# Antibody Fv mutations at the surface of a Pasteurellaceae DinI family protein

This site on a DinI family protein from Pasteurellaceae poses a mixed chemical problem. Leucine and phenylalanine side chains lie beside polar helical residues and an acidic C-terminal tail, so an antibody Fv must cover nonpolar surface without stranding charges or hydrogen-bonding groups. All structures here are computed, and every statement about binding comes from a prediction rather than a measurement.

Target: MMQQSIDLALLKPQSIKEPQFLKAIAIVEEKLKQEYPNAIVRVRQSPSMSGLSVFGFGKNGRKEIEFFLENLFNDSYLFDEY

Starting Fv: VH: DVQLQESGPGLVKPSQSLSLTCSVTGYSITQKGRWNWIRQFPGNKLEWMGYINEKDYTYYNPSLKNRVSITRDTSKNQFFLKLNSVTAEDTARYYCTRYYGRDEYWGQGTLVTVSA VL: DIVMTQSQKFMSTSVGDRVSITCKASQNVIFFLAWYQQKPGQSPKLLIYSASYRITGVPDRFTGSGSGTDFTLTINNMKSEDLADYFCQQKMFGTYTFGAGTKLELK

Folding the sequences together gives this model.
Amino acid sequence: MMQQSIDLALLKPQSIKEPQFLKAIAIVEEKLKQEYPNAIVRVRQSPSMSGLSVFGFGKNGRKEIEFFLENLFNDSYLFDEY
Amino acid sequence: DVQLQESGPGLVKPSQSLSLTCSVTGYSITQKGRWNWIRQFPGNKLEWMGYINEKDYTYYNPSLKNRVSITRDTSKNQFFLKLNSVTAEDTARYYCTRYYGRDEYWGQGTLVTVSA
Amino acid sequence: DIVMTQSQKFMSTSVGDRVSITCKASQNVIFFLAWYQQKPGQSPKLLIYSASYRITGVPDRFTGSGSGTDFTLTINNMKSEDLADYFCQQKMFGTYTFGAGTKLELK
């Protein structure tokens, strides 16, 4: 049986400092786990390229996850130095 | 229907502050969303200036060197732009917008000229 | 800063043509890329979000493609009402930067 999974790799933009970025991606991972509690979720910094891999959600699952991420990435708290 | 309308002085002198109001109808600014100011220069270049969200959190374009502030008055369903120490390079059409995921609304924009 | 580059400032085209407008990001923006259309005297209008998804009411002759750093807006079967300025915008991490725009003109 194939497990549902979400793997989001993110290349840090130069305009964001590393501690702020790591805090942001930890929040993204937490929110994805809350929304998809039956999925293995990994959100990680990538040294080379960003990408989203989605498995086990069916035909429309990737689109729904992309909509969730777009709304989440528009959250102003992710870019706060707090 | 949701409408955003910019208002304020069309002419501002150099070194003064530019102040604009966005009046919102058909939707409450207390609901989720980012309430932005975006400007368009002569030659059509667009620049995002910053936003205020429903929790009063603000985020500004670093290129504006802390000259910008955005506030709101929920009792009037309005949000505001203040840009300090203007120069002729701040002459532009100023838009207020709302972003929330794929929901996006723009005002018609208001022209502000900075001239002696 | 994430710089968005539209290398084609002007494009001459004809009704019925297939037109491709390019946008290159200085850093990887994954799929957080929007396309806007602006006609004279109007505010920008969102056409495409998340690189490839059309906003409701946008004709299917408009398609967005690409990911990462290289993005394309394609207009199939160009119509006269499609003459406008087209801007790309990155929406990653709340900092929003626009390309300088591409103006479509009739030959």

Numbering is sequential along each chain. Antibody residues are labelled VH or VL, and all others belong to the target. Each mutant is compared with the parent sequence, the best design up to that point.

## The helical face and its borders

The first mutant changes VL phenylalanine 32 to tyrosine and VL tyrosine 53 to glutamine, and its predicted affinity is lower. In the parent, VL Phe32 of CDR-L1 rests against Leu69, Glu70 and Phe73, while VL Tyr53 of CDR-L2 contacts Lys63 and hydrogen-bonds to Glu66. The mutant cannot be placed reliably, and the two effects cannot be separated here.

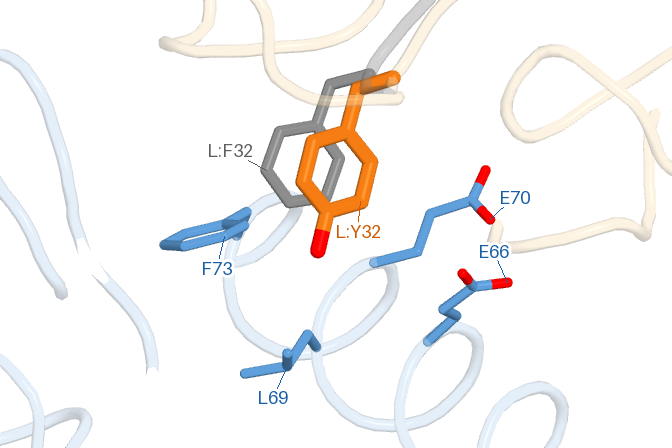
VL phenylalanine 32 to tyrosine near Glu66, Leu69, Glu70 and Phe73, with the old side chain gray, the new one orange and target residues blue. Each close-up shows one of several predicted models, with close polar atoms joined by dashes; the text counts only contacts that most of the models share.

Mutating VH tyrosine 57 to glycine leaves predicted affinity essentially unchanged. This CDR-H2 position gives up its contact with Asp80 and only grazes Glu81 and Tyr82. A new backbone hydrogen bond between VH Thr58 and Glu81 may compensate.

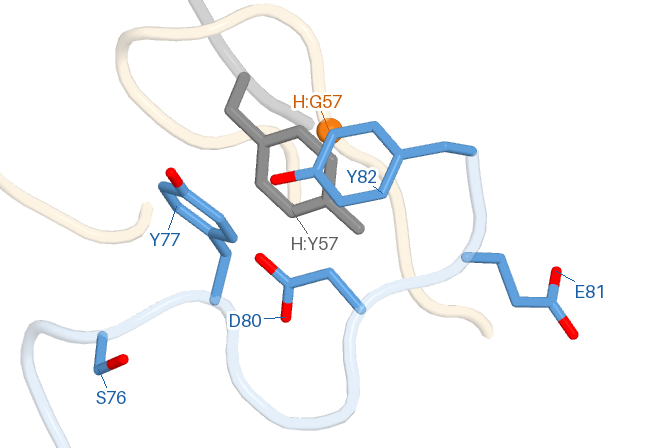
VH tyrosine 57 to glycine near Asp80, Glu81 and Tyr82.

VH arginine 34 to glycine also scores level with the parent sequence. The CDR-H1 arginine hydrogen-bonds to the backbone of Asn74 and Asp75, which glycine does not reach. VL Tyr96 gains a bond to the Phe73 backbone, perhaps offsetting the loss.

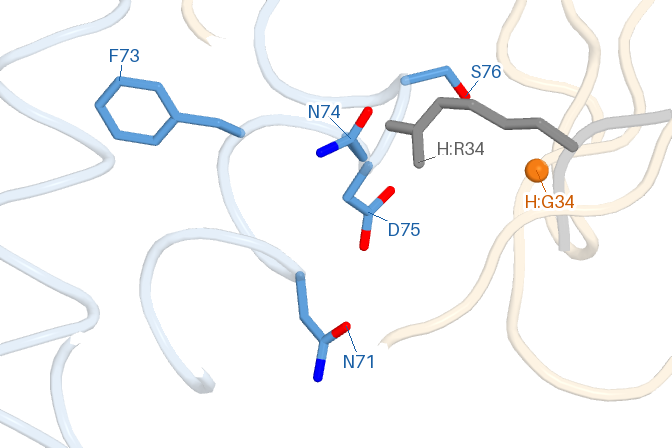
VH arginine 34 to glycine near Phe73, Asn74 and Asp75.

Together, VL phenylalanine 93 to glutamine and VL tyrosine 96 to phenylalanine are predicted to destabilize the complex. VL Phe93 of CDR-L3 normally sits among Pro13, Ile16, Phe21, Phe73 and Phe79, and VL Tyr96 hydrogen-bonds to Asn74. No dependable structure emerges. Either a polar amide in that hydrophobic pocket or the missing hydroxyl could be responsible.

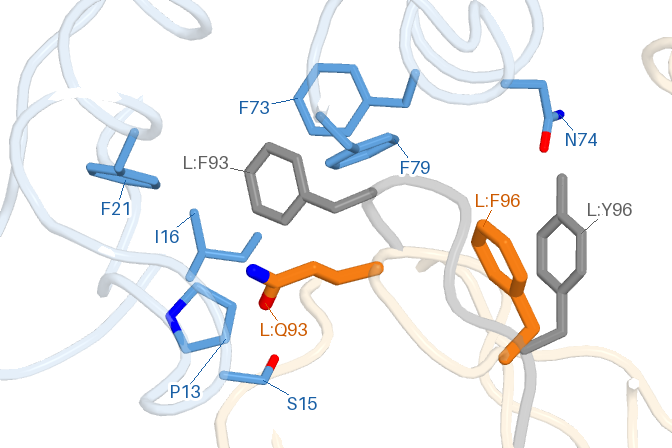
VL phenylalanine 93 to glutamine and tyrosine 96 to phenylalanine, overlaid on the earlier pose near Pro13, Phe21, Phe73, Asn74 and Phe79.

With VH tyrosine 51 to glutamine and VH tyrosine 57 to phenylalanine, predicted binding holds steady. Neither residue at VH 51 engages the target consistently, and VH Phe57 keeps the Asp80 contact, which suggests that the hydroxyl is dispensable.

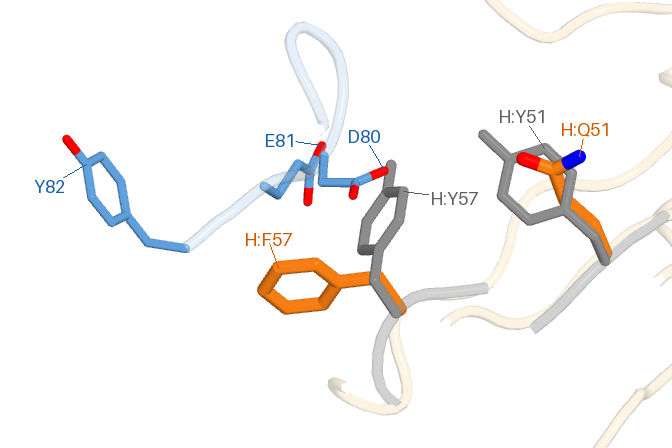
VH tyrosine 57 to phenylalanine and tyrosine 51 to glutamine near Asp80, Glu81 and Tyr82, with the old binder overlaid on the new pose.

## The hydrophobic surface under the VL loops

VL phenylalanine 93 to tryptophan is expected to bind about as well as the parent. The larger ring keeps the pocket contacts and adds Leu10, Ala24 and Ile25. The pocket appears to accept either aromatic residue without rewarding extra bulk.

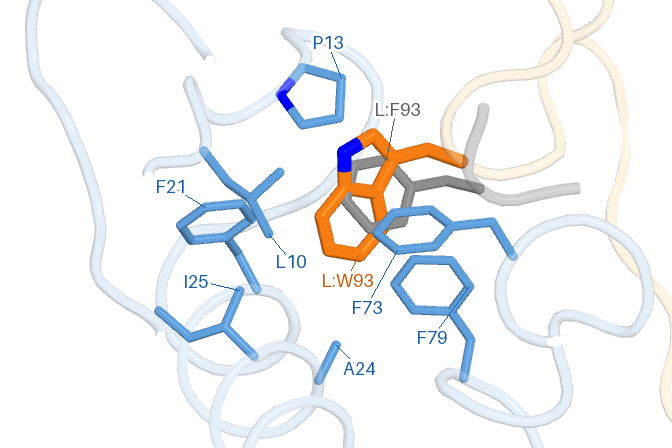
VL phenylalanine 93 to tryptophan among Leu10, Pro13, Phe21, Ala24, Ile25, Phe73 and Phe79.

Changing VL asparagine 28 to isoleucine has no appreciable effect on predicted affinity. This CDR-L1 position extends its contact from Ser50 to Met49 and Gly51. Elsewhere, VH Tyr59 gains hydrogen bonds to the tail backbone while VL Tyr53 loses its bond to Glu66, so the changes may cancel.

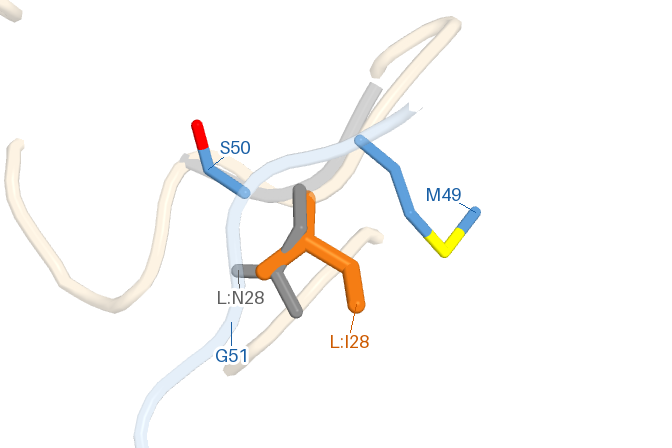
VL asparagine 28 to isoleucine near Met49, Ser50 and Gly51, with the old binder overlaid on the new pose.

The mutant combining VH arginine 34 to serine with VL phenylalanine 32 to proline scores on a par with the parent. Serine loses the arginine's hydrogen bonds, and proline retains only the Glu70 contact. Neighboring VL Phe31 now reaches Phe73 and may stand in for the missing ring.

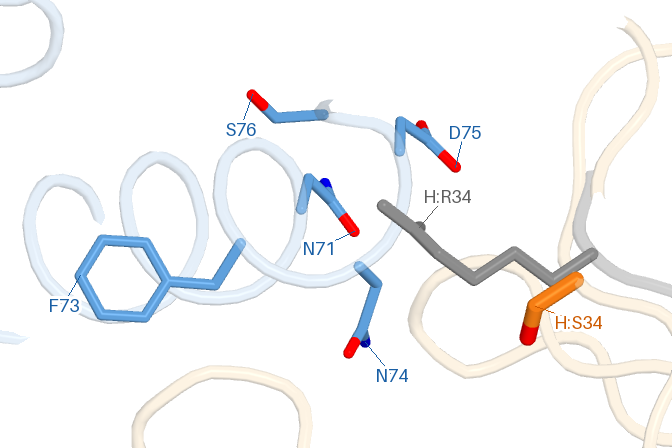
VH arginine 34 to serine near Phe73, Asn74 and Asp75.

On its own, VL phenylalanine 32 to tyrosine is predicted to impair binding. The mutant again has no reliable placement, so this mutation could account for the first mutant's result. Since proline is tolerated in the preceding pair, the likely problem is an added hydroxyl crowded against Leu69, Glu70 and Phe73.

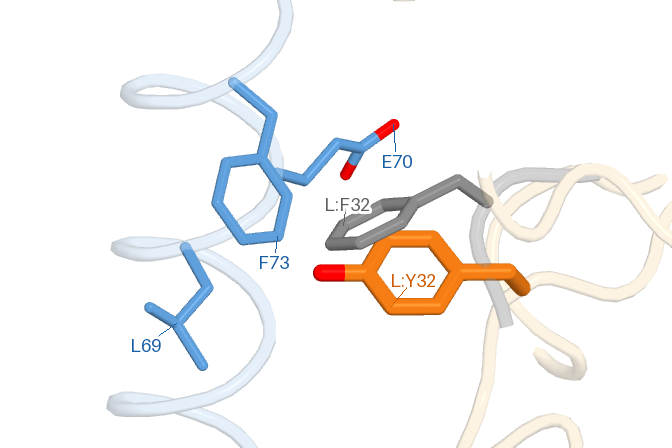
VL phenylalanine 32 to tyrosine beside Leu69, Glu70 and Phe73.

Predicted affinity stays about the same with VH tyrosine 51 to tryptophan and VL isoleucine 30 to phenylalanine. The tryptophan only brushes Ser76 and Asp80. VL Phe30 spreads beyond Ser50 to Leu8, Leu10, Gly51 and Leu52, but VL Phe93 loses Phe73, possibly negating the added coverage.

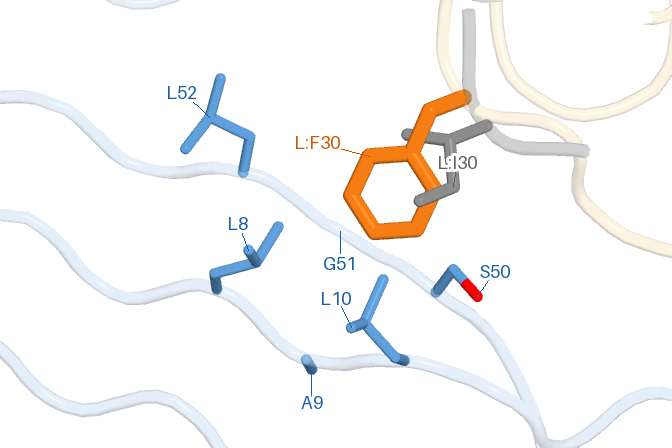
VL isoleucine 30 to phenylalanine near Leu8, Leu10, Ser50, Gly51 and Leu52.

## CDR-L3 and the flanking loops

Pairing VH tyrosine 57 to glycine with VL glycine 94 to methionine is predicted to improve binding. VH 57 loses its Asp80 contact, while VL 94, previously unengaged, now lays a flexible nonpolar side chain against Phe79. Because VH Gly57 alone is neutral, the methionine probably supplies the gain, although it is not tested singly. Both mutations enter the parent sequence.

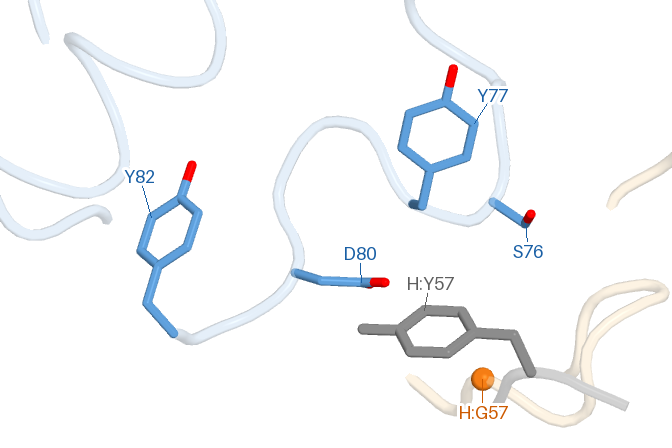
VH tyrosine 57 to glycine near Ser76, Tyr77, Asp80 and Tyr82.

In this background, VL isoleucine 30 to phenylalanine scores below the parent. Isoleucine contacts Ser50, whereas the mutant's position on the target is uncertain. The contacts do not explain why the ring is tolerated earlier but not here.

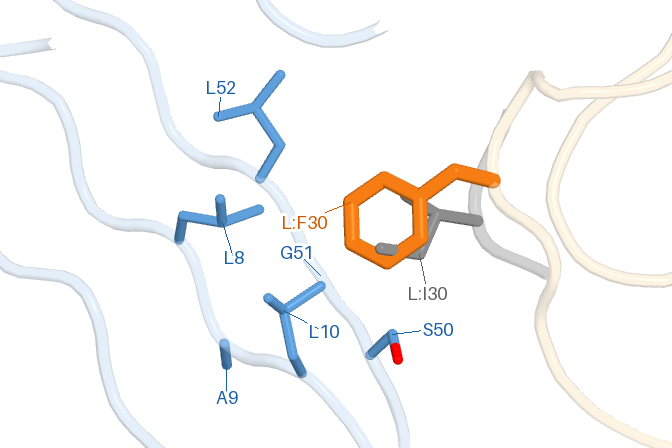
VL isoleucine 30 to phenylalanine beside Leu8, Leu10, Ser50 and Leu52.

A mutant with VH arginine 34 to methionine and VL methionine 92 to tryptophan is expected to be a weaker binder. VH Met34 still touches Asn74 but lacks the arginine's bonds to the backbone from Phe73 to Asp75. VL Trp92 turns glancing contacts into firmer ones with Leu10 and Phe73 and adds Pro13, while VL Met94 loses Phe79. That loss may matter, since earlier replacements of VH Arg34 are tolerated, but neither mutation is isolated.

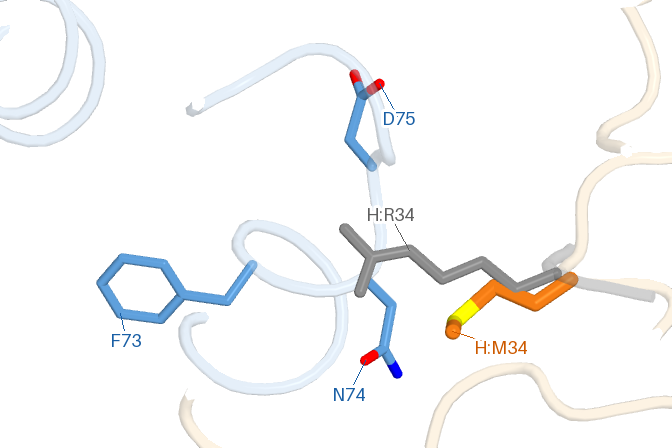
VH arginine 34 to methionine near Phe73, Asn74 and Asp75.

VH lysine 55 to glutamate lowers predicted affinity. Both side chains lie against Tyr77. VH Tyr51 and VH Asn53 gain hydrogen bonds to Asp80, and VH Arg34 loses its bond to the Asn74 backbone. A carboxylate without a hydrogen-bond partner may be costly near the acidic tail.

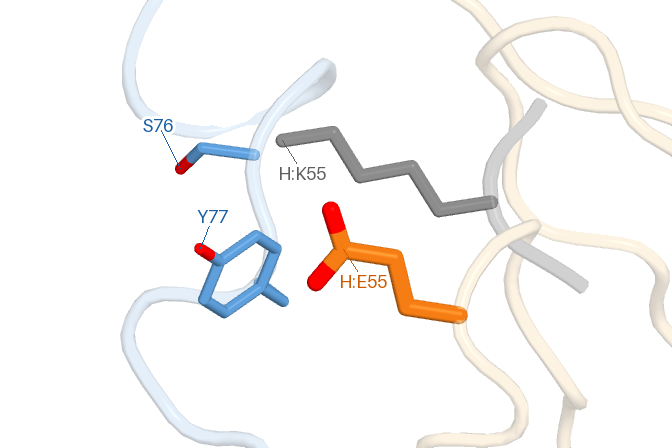
VH lysine 55 to glutamate near Ser76 and Tyr77.

## CDR-H3, CDR-H2 and the C-terminal tail

With VH glycine 101 to serine, predicted affinity is much higher. The backbone hydrogen bond from this CDR-H3 position moves from Asn71 to Asp75, and the Fv shifts on the target. VH Gly33 and VH Arg34 now engage Tyr77, and VH Tyr51 bonds to Asp80. Serine restricts the backbone more than glycine does and may favor this arrangement. The mutation is carried forward.

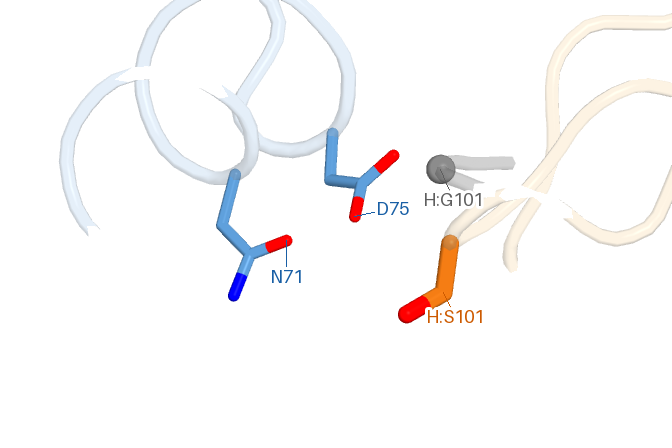
VH glycine 101 to serine near Asn71 and Asp75, with the old binder overlaid on the new pose.

VH lysine 55 to glutamate, now with VL threonine 95 to isoleucine, is predicted to stabilize the complex. In the shifted parent the lysine has no lasting contact, whereas the glutamate lies against Tyr82 and hydrogen-bonds to it, a partner it previously lacked. VL Ile95 exchanges a marginal Ser15 contact for nonpolar contact with Pro13. VH Asn53 also bonds to Tyr82, although VH Ser101 loses its bond to Asp75. Either mutation may contribute, and both join the parent sequence.

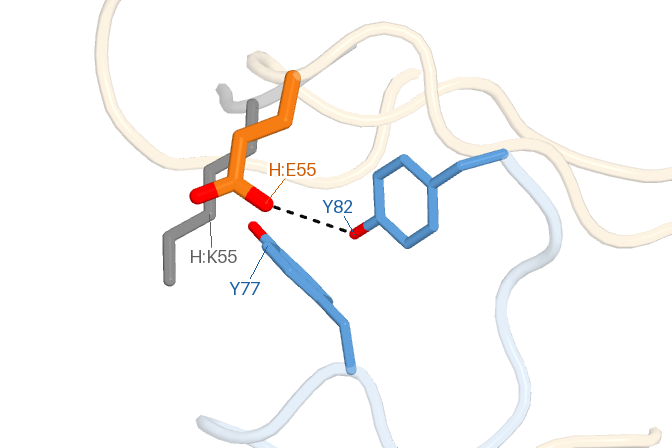
VH lysine 55 to glutamate near Tyr77 and Tyr82.

The mutant carrying VH glycine 57 to glutamate and VH arginine 102 to methionine scores far below the parent. VH Arg102 rests on Phe67, forms a salt bridge with Glu70 and hydrogen-bonds to Asn71. The Fv now adopts a different pose, with methionine against Arg62 and Lys63 and VH Glu57 unengaged. Both the lost salt bridge and extra negative charge near Asp80 and Glu81 are plausible causes.

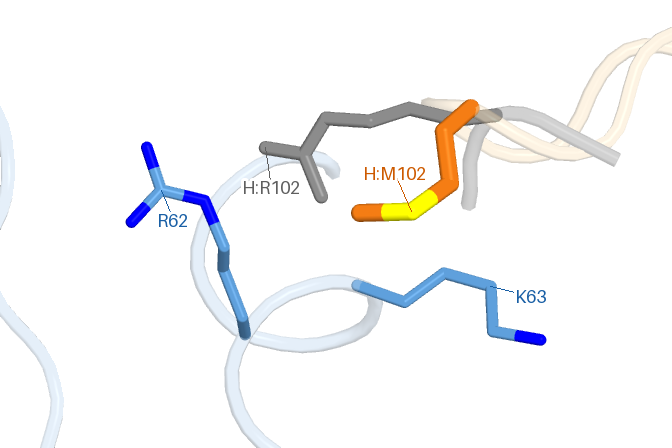
VH arginine 102 to methionine near Arg62 and Lys63, with the old binder overlaid on the new pose.

Combining VH glycine 57 to valine with VL tyrosine 53 to glutamine is predicted to impair binding severely. Both positions skim the target before and after, at the tail and at Lys63 respectively. However, VH Asn53 loses its hydrogen bonds to Asp80 and Tyr82, and VH Glu55 its bond to Tyr82. Branched valine may disturb CDR-H2 in this pose, though the glutamine cannot be ruled out.

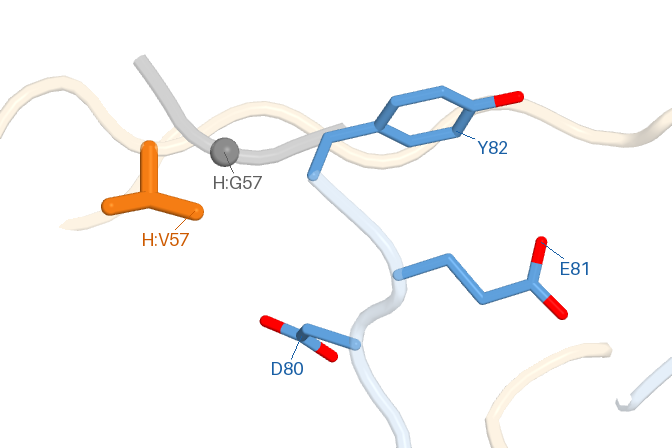
VH glycine 57 to valine near Asp80, Glu81 and Tyr82.

## The interface as a whole

The best design carries VH Glu55, Gly57 and Ser101 with VL Met94 and Ile95. Its interface is modelled with confidence, and its predicted affinity is far higher than that of the starting Fv.

Final Fv: VH: DVQLQESGPGLVKPSQSLSLTCSVTGYSITQKGRWNWIRQFPGNKLEWMGYINEEDGTYYNPSLKNRVSITRDTSKNQFFLKLNSVTAEDTARYYCTRYYSRDEYWGQGTLVTVSA VL: DIVMTQSQKFMSTSVGDRVSITCKASQNVIFFLAWYQQKPGQSPKLLIYSASYRITGVPDRFTGSGSGTDFTLTINNMKSEDLADYFCQQKMFMIYTFGAGTKLELK

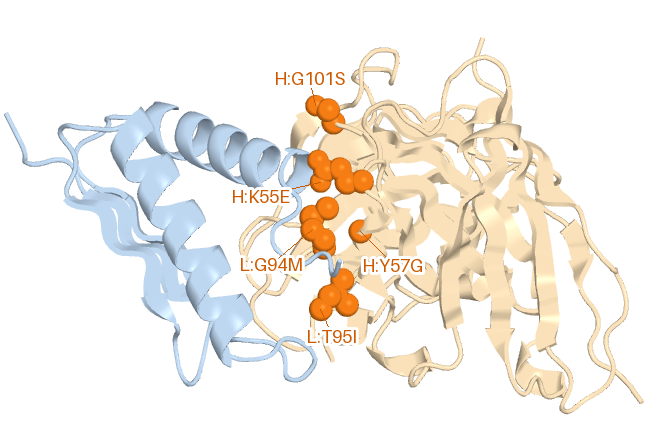
The final complex, with the target pale blue, the binder pale orange and side chains that differ from the start as orange spheres.

The predictions favor nonpolar VL side chains over the target's hydrophobic surface. VL 93 takes an aromatic ring among Pro13, Phe21 and Phe79, flanked by VL Met94, which ends up against Phe73, and VL Ile95 on Pro13. VL Phe31 and Phe32 cover Leu52, Leu69 and Phe73.

On the polar side, they favor serine at VH 101 and retaining VH Arg102 opposite Glu70 and Asn71. CDR-H2 supplies hydrogen-bonding side chains, with VH Tyr51, Asn53, Glu54 and Glu55 meeting Tyr77, Asp80 and Tyr82, while VH 57 stays small.

The predictions argue against tyrosine at VL 32, glutamate at VH 55 without a partner and, less certainly, a polar residue at VL 93. Larger rings at VL 30, 92 and 93 add contacts, but no mutant carrying them has higher predicted affinity.